User: How can a small protein hold on to a helical surface that mixes greasy patches with charged side chains? The target is a DUF4168 domain-containing protein from Roseovarius, and the binder is a 63-residue minibinder.

Target: MPTRTIFKATTTAIALAFAAAPVTVVTTQTAAAQQDASYSTEELDIFTEALLQVADVRQRYSTLVQSAETEEQQAAIVEEANTEIMQVIEDTEGLTLDRYTEIAVAANNDQTLNQRIIKRVQAMNDQNQ

Starting binder: MNEKIQFKIILAAAFYAYMPGEDGRKLFVKLYKAMDDDDEEKLEEILSKIFSIFEKYLERRKK

A model of the two together, with the target as the first chain:
């Protein structure tokens, strides 16, 4: 099986980028309460499967936007990308578009949740080998 | 491209569905073009704006 170069190349790198947060503690109180209430291990596995498909869609459409000659063509390509992304997410059993975007916002604001998702990405890439 | 930035791009990819007007469309076109240029500073700027807009949308909707 040919490797999905993107995912193999990213296994090491994603883990590093999120170590930057310093201080405190702080972070803990708000994010921890939200994390406990919202995101089970099984839901994060489902999210991660969808995430990887979204990444594939994004990469393909990025190339198409580069070849577009007009703003109207660029906008149409972005609309097509959105349609495929919505379809990927809605086709994922156990996940909705609202839930995907809620988890995405939470991961951007919660370093612990962010790392949980990265570990799942790495595990899925390892299984594809 | 920075792996933190790559992950942020994928996280934000679905937000377009909630901002389909001309402003959202132009912002995501800029994002896709900046990805090709591998301009990390520009990407961070655009992503910060996308997340800010979507987070404000969520706050208004929860009320």
């Amino acid at each position: 099986m040919p490797t999905r170069t993107i995912f193999k190349a990213t296994t090491t790198a994603i883990a590093l980028a999120f170590a930057a947060a310093p201080v405190t503690v702080v972070t803990t109180q708000t994010a921890a309460a939200q994390q406990d209430a919202s995101y089970s291990t099984e839901e994060l596995d489902i999210f991660t499967e969808a995430l990887l498909q979204v990444a594939d869609v994004r990469q393909r459409y990025s190339t198409l936007v580069q070849s577009a000659e007009t703003e109207e063509q660029q906008a149409a390509i972005v609309e097509e990308a959105n349609t495929e992304i919505m379809q990927v997410i809605e086709d994922t059993e156990g996940l909705t578009l609202d839930r995907y975007t809620e988890i995405a916002v939470a991961a951007n604001n919660d370093q612990t949740l962010n790392q949980r998702i990265i570990k799942r990405v790495q595990a899925m890439n390892d299984q594809n080998q | 491209m920075n792996e933190k930035i790559q992950f942020k791009i994928i996280l934000a990819a679905a937000f377009y569905a909630y901002m389909p007007g001309e402003d959202g469309r132009k912002l995501f076109v800029k994002l896709y073009k900046a990805m090709d240029d591998d301009d990390e500073e520009k990407l961070e700027e655009i992503l910060s704006k996308i997340f800010s807009i979507f987070e404000k949308y969520l706050e208004r909707r929860k009320k």

Reply: It has to cover nonpolar surface without stranding polar groups away from water. All structures and outcomes here are computed, not measured.

User: Is the A13N candidate a poorer binder than the starting design?

Reply: Yes, it is predicted to be poorer. In binder helix 1, alanine grazes target V54 and I85. Asparagine meets target R58 instead, and binder I10 loses its backbone hydrogen bond to target Y100. The larger, polar group may unsettle the helix.

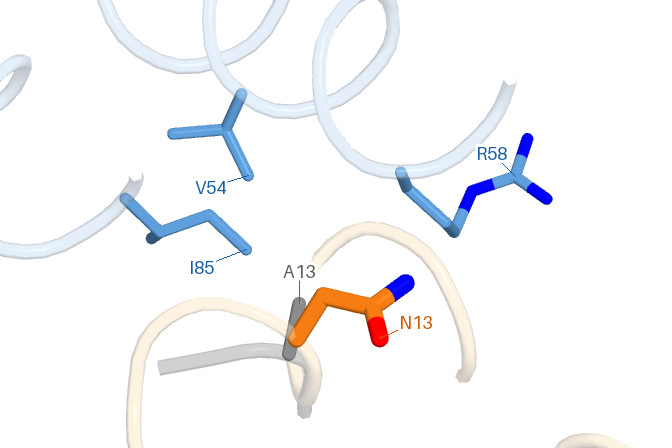
A13N near target V54, R58 and I85, with the old side chain gray, the new one orange and target residues blue. The close-ups each come from a single predicted structure, whose polar contacts are dashed; the text goes by what most predictions agree on, which may be fewer bonds.

User: Is the effect of R25V on affinity positive, negative, or null?

Reply: Negative, as modelled. In helix 2, valine keeps arginine's contact with target A75 and adds V78, so the contacts don't explain the loss.

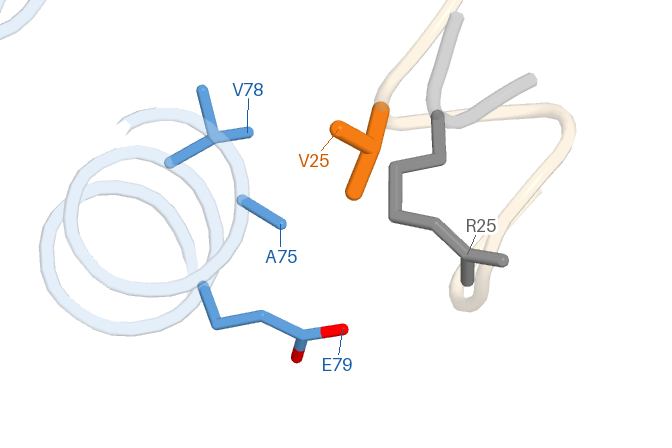
R25V beside target A75, V78 and E79.

User: Are F51V and L58A together favourable for binding?

Reply: They are predicted to be strongly unfavourable. In helix 3, binder F51 rests against target N108, and binder L58 brushes target V105. With both shortened, no reliable binding pose emerges. They may support the binder's fold, but their effects cannot be separated.

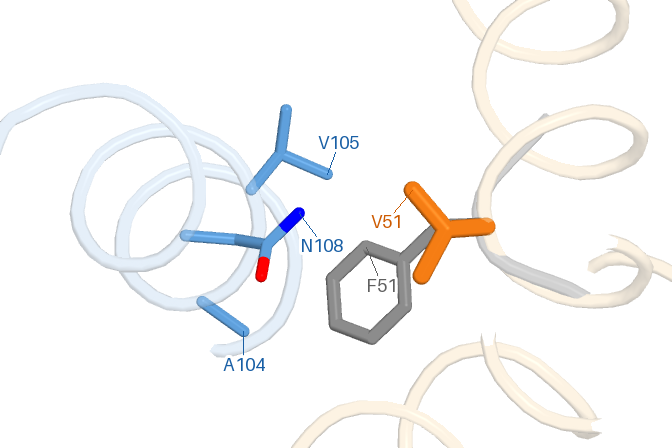
F51V laid onto the earlier pose, near target A104, V105 and N108.

User: With G21R, does the binder become less sticky?

Reply: No, it is predicted to become stickier. Glycine in helix 2 makes no steady contact, whereas arginine forms a salt bridge with target E79. That charge pairing probably outweighs the hydrogen bond that binder Y16 loses to E79. This candidate becomes the current lead.

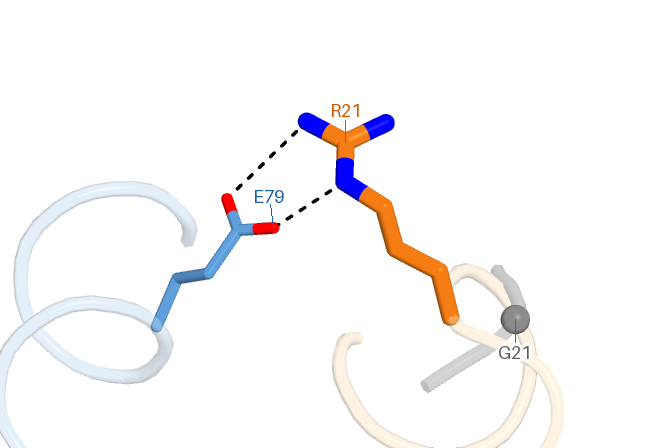
G21R beside target E79.

User: Would adding F7L and F54M loosen its grip?

Reply: No, the predicted grip stays about the same. In helix 1, binder F7 touches target L51, N114, I117 and I118, while leucine keeps only I118. In helix 3, methionine only skims target T101 and V105, which F54 covers. The lead is unchanged.

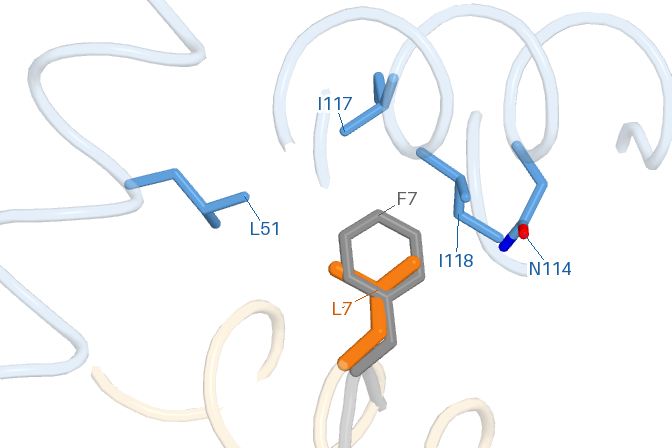
F7L among target L51, N114, I117 and I118.

User: Is Y32F a poorer binder than the current lead?

Reply: Yes, poorer by prediction. Both rings lie against target R58, Y61, S62, V65 and V78 from helix 2. The contacts give no explanation, though tyrosine's hydroxyl may suit these partly polar surroundings.

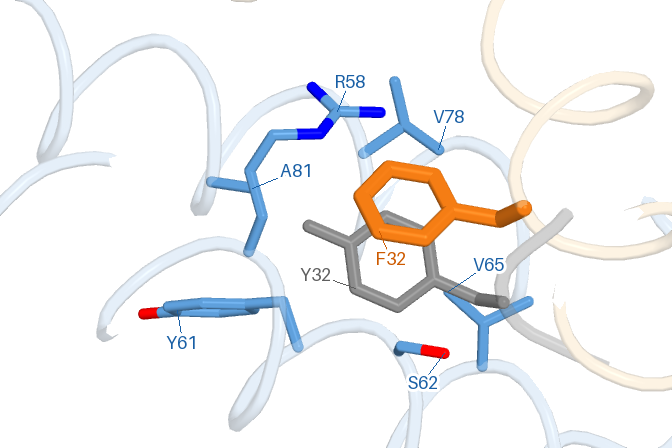
Y32F against target R58, Y61, S62, V65 and V78.

User: What effect do A14R and R21K have on affinity?

Reply: A strongly negative one, as computed. Binder A14 in helix 1 sits against target Y100, and arginine extends to I89 and L97, putting charge among greasy groups. Lysine at binder position 21 loses the salt bridge to target E79. Either could be costly.

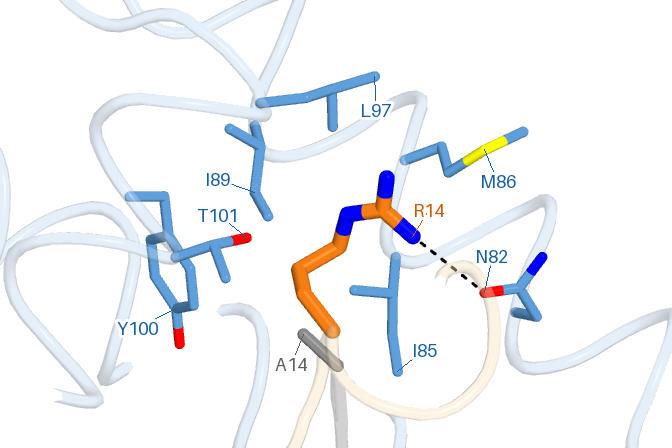
A14R near target I89, L97 and Y100.

User: Is F54M alone favourable or unfavourable?

Reply: Neither; it looks neutral in the predictions. Contact with target T101 and V105 thins, while binder Y18 gains a hydrogen bond to T101. The ring seems dispensable, but the lead keeps it.

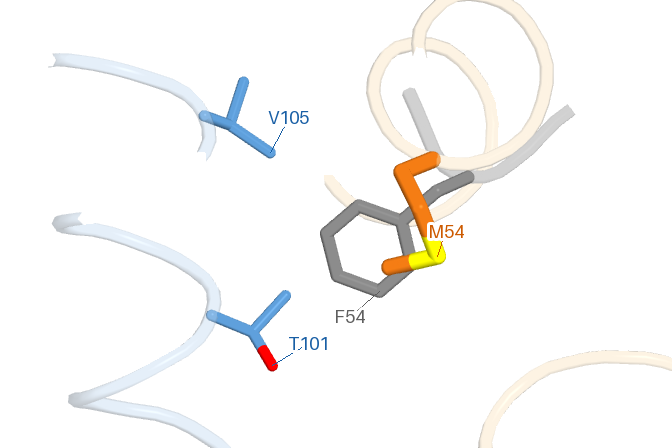
F54M beside target T101 and V105.

User: Does F7L alone make the binder less sticky?

Reply: No, it is modelled as about equally sticky. Leucine gives up target N114 but retains L51, I117 and I118, suggesting that nonpolar bulk is enough. The lead keeps F7.

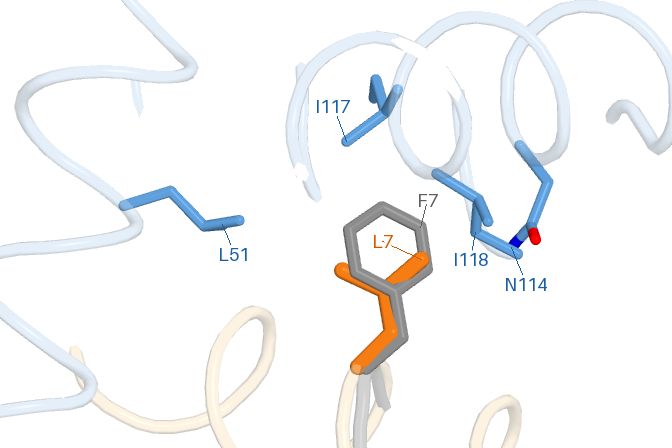
F7L near target L51, N114, I117 and I118, with the old binder laid onto the new pose.

User: Would F15Y lose grip on the target?

Reply: Yes, its predicted grip loosens sharply. Binder F15 in helix 1 covers target T101, A104 and V105, and tyrosine loses A104. The hydroxyl probably finds neither room nor a partner there.

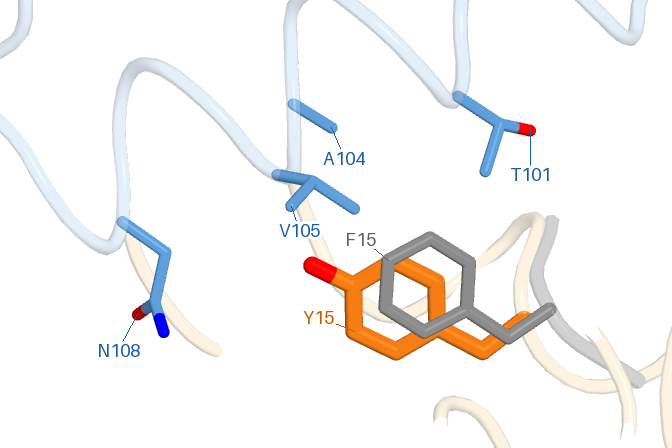
F15Y against target T101, A104 and V105.

User: Is V29H a poorer binder than the current lead?

Reply: Yes, it is expected to be far poorer. Valine in helix 2 nestles against target Q74, A75 and V78. Histidine hydrogen-bonds to Q74 but leaves the other two, apparently a bad exchange for nonpolar contact.

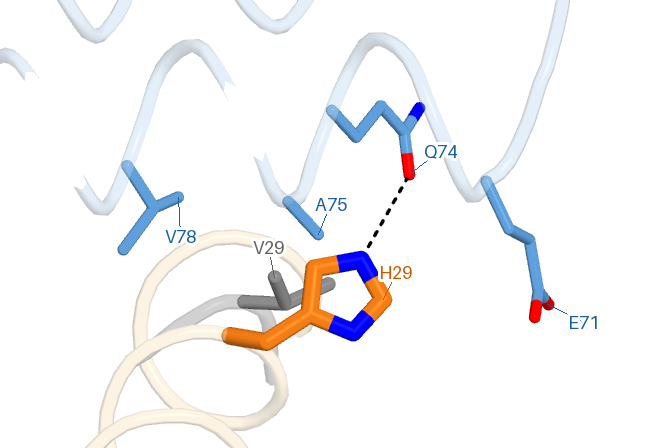
V29H near target Q74, A75 and V78.

User: Is the effect of Y32S positive, negative, or null?

Reply: Negative for predicted affinity. Serine hydrogen-bonds to target R58 and S62, but the ring's broad contact vanishes and the pose shifts. Alongside Y32F, this suggests that both ring and hydroxyl matter.

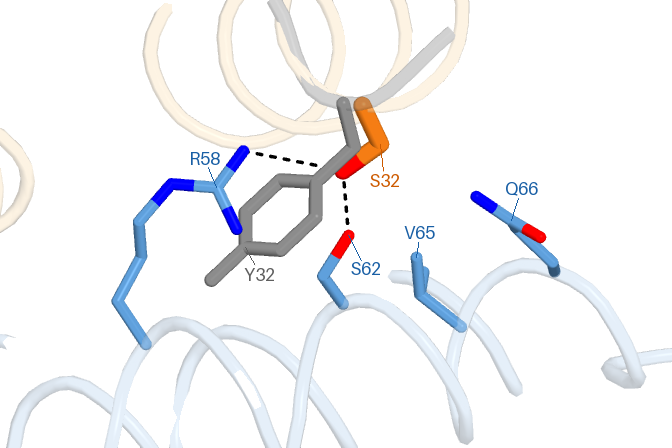
Y32S near target R58, S62, V65 and Q66, with the old binder laid onto the new pose.

User: Is F7H favourable for binding?

Reply: Unfavourable, the predictions say. Histidine keeps target I117 and I118 and hydrogen-bonds to N114, but loses L51. Since leucine is tolerated, polarity is the likely problem.

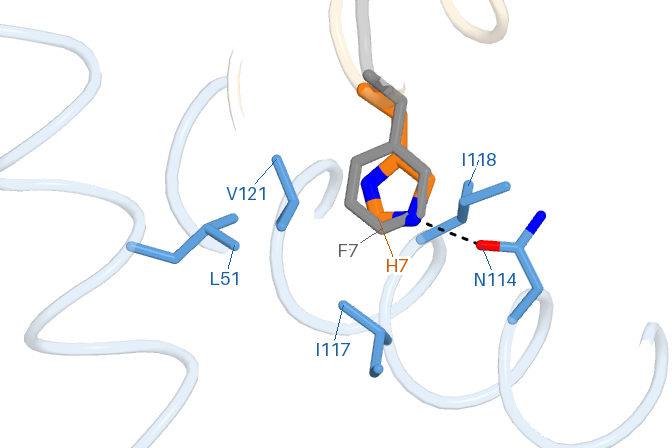
F7H among target L51, N114, I117 and I118.

User: With Y32R and E55K, does the binder become less sticky?

Reply: Yes, much less, as modelled. Arginine trades tyrosine's broad contact for a hydrogen bond to target S62 and contact with Q66, and the pose shifts. In helix 3, lysine touches target V105 just as glutamate does. Losing the ring plausibly contributes, but the charge reversal may too.

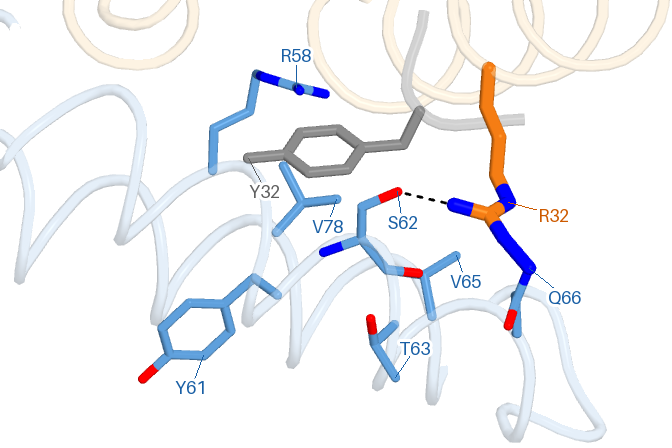
Y32R near target R58, S62, V65 and Q66.

User: Would F15Y with Y16K lose grip?

Reply: Yes, a great deal is predicted to be lost. Binder Y15 again misses target A104. Next door, lysine keeps Y16's contacts with target V78 and N82 and forms a salt bridge to E79. F15Y is very damaging alone, so lysine's own effect is unclear.

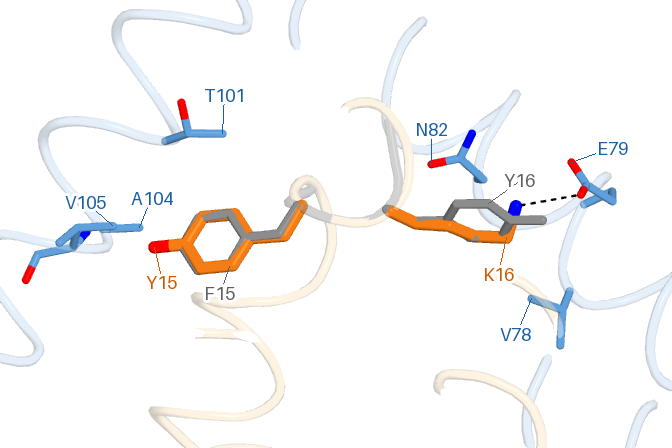
F15Y and Y16K near target V78, E79, N82, T101, A104 and V105, with the old binder laid onto the new pose.

User: Is the candidate with L11M and R61L a poorer binder?

Reply: Yes, by prediction. In helix 1, methionine keeps target A104 but loses leucine's contact with A107. In helix 3, leucine cannot replace arginine's salt bridge to target D98. Either loss could be responsible.

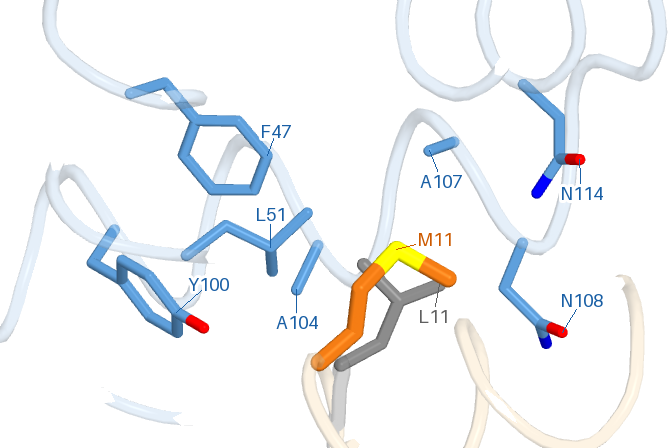
L11M near target A104 and A107.

User: What is the effect of R25Y on affinity?

Reply: Strongly negative, as computed. Arginine hovers near target E72, A75 and E79. Tyrosine settles against A75, which binder V29 loses. With valine also worse, positive charge near these glutamates seems useful.

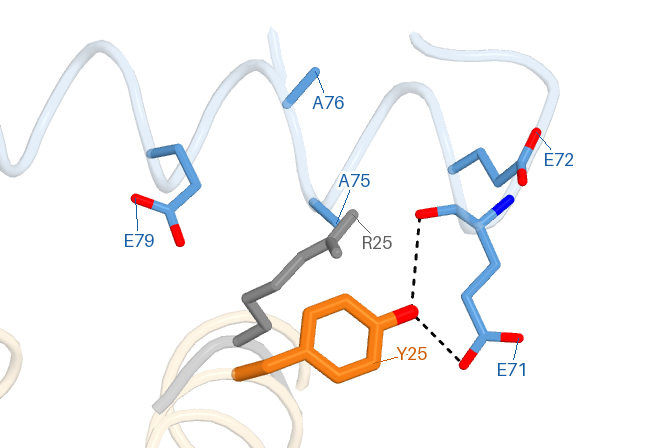
R25Y near target E72, A75 and E79.

User: Are Y16I and M35E favourable or unfavourable?

Reply: Favourable for predicted binding. Isoleucine keeps target N82 while releasing V78 and E79. In helix 2, glutamate turns methionine's simple contact with target R58 into a salt bridge. That pairing is a plausible cause, though neither substitution appears alone. Both enter the current lead.

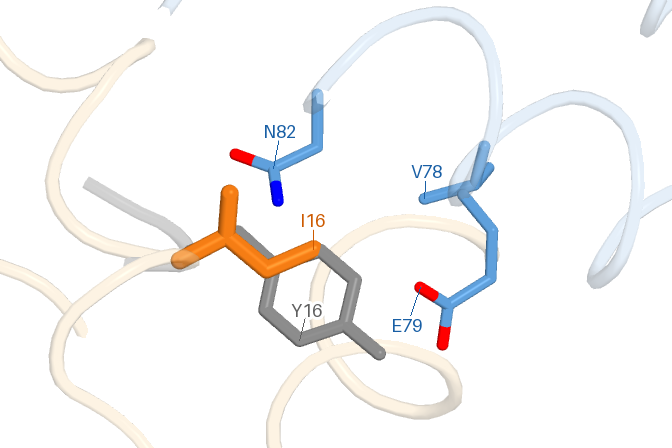
Y16I near target V78, E79 and N82.

User: Does A14S make the binder less sticky?

Reply: Yes, it is expected to be less sticky. Serine keeps alanine's contact with target Y100 and hydrogen-bonds to T101, but binder F15 loses target A104. As with arginine, polarity may sit badly here.

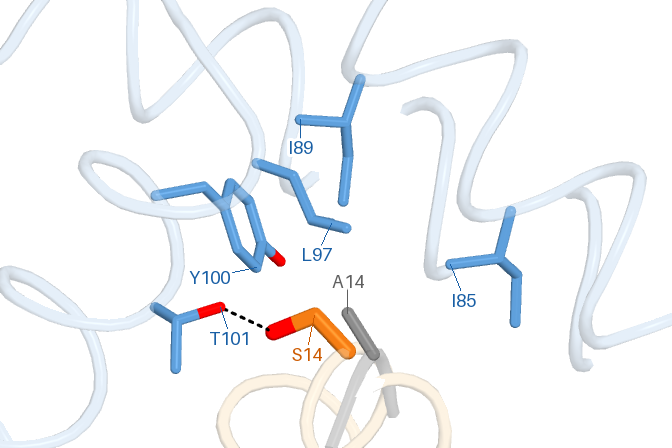
A14S near target Y100 and T101.

User: Which design comes out best, and what does this target want?

Reply: The best carries G21R, Y16I and M35E. It is predicted to bind far better than the start, with a confidently modelled interface.

Final binder: MNEKIQFKIILAAAFIAYMPREDGRKLFVKLYKAEDDDDEEKLEEILSKIFSIFEKYLERRKK

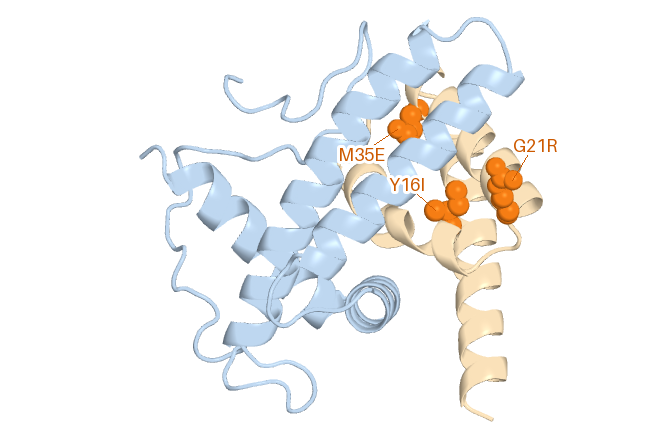
The final complex, with the target pale blue, the binder pale orange and the side chains that differ from the start as orange spheres.

The predictions favor a nonpolar centre on binder helix 1: phenylalanine or leucine at 7, alanine at 13 and 14, and phenylalanine at 15. Binder I10, L11 and Y18 also carry the interface, though none is varied alone. Helix 2 does best with valine at 29 against target V78, and tyrosine at 32 spanning target R58 to V65.

Around that centre, they favor complementary charges: binder R21 and R25 toward target E79 and, on evidence from paired substitutions only, binder E35 toward target R58 and binder R61 toward target D98.

They disfavor shrinking binder F51 and L58 together, adding a hydroxyl at 15, and trading nonpolar contact for a hydrogen bond. At binder positions 7, 14, 29 and 32, candidates that gain such a bond are still predicted to bind worse.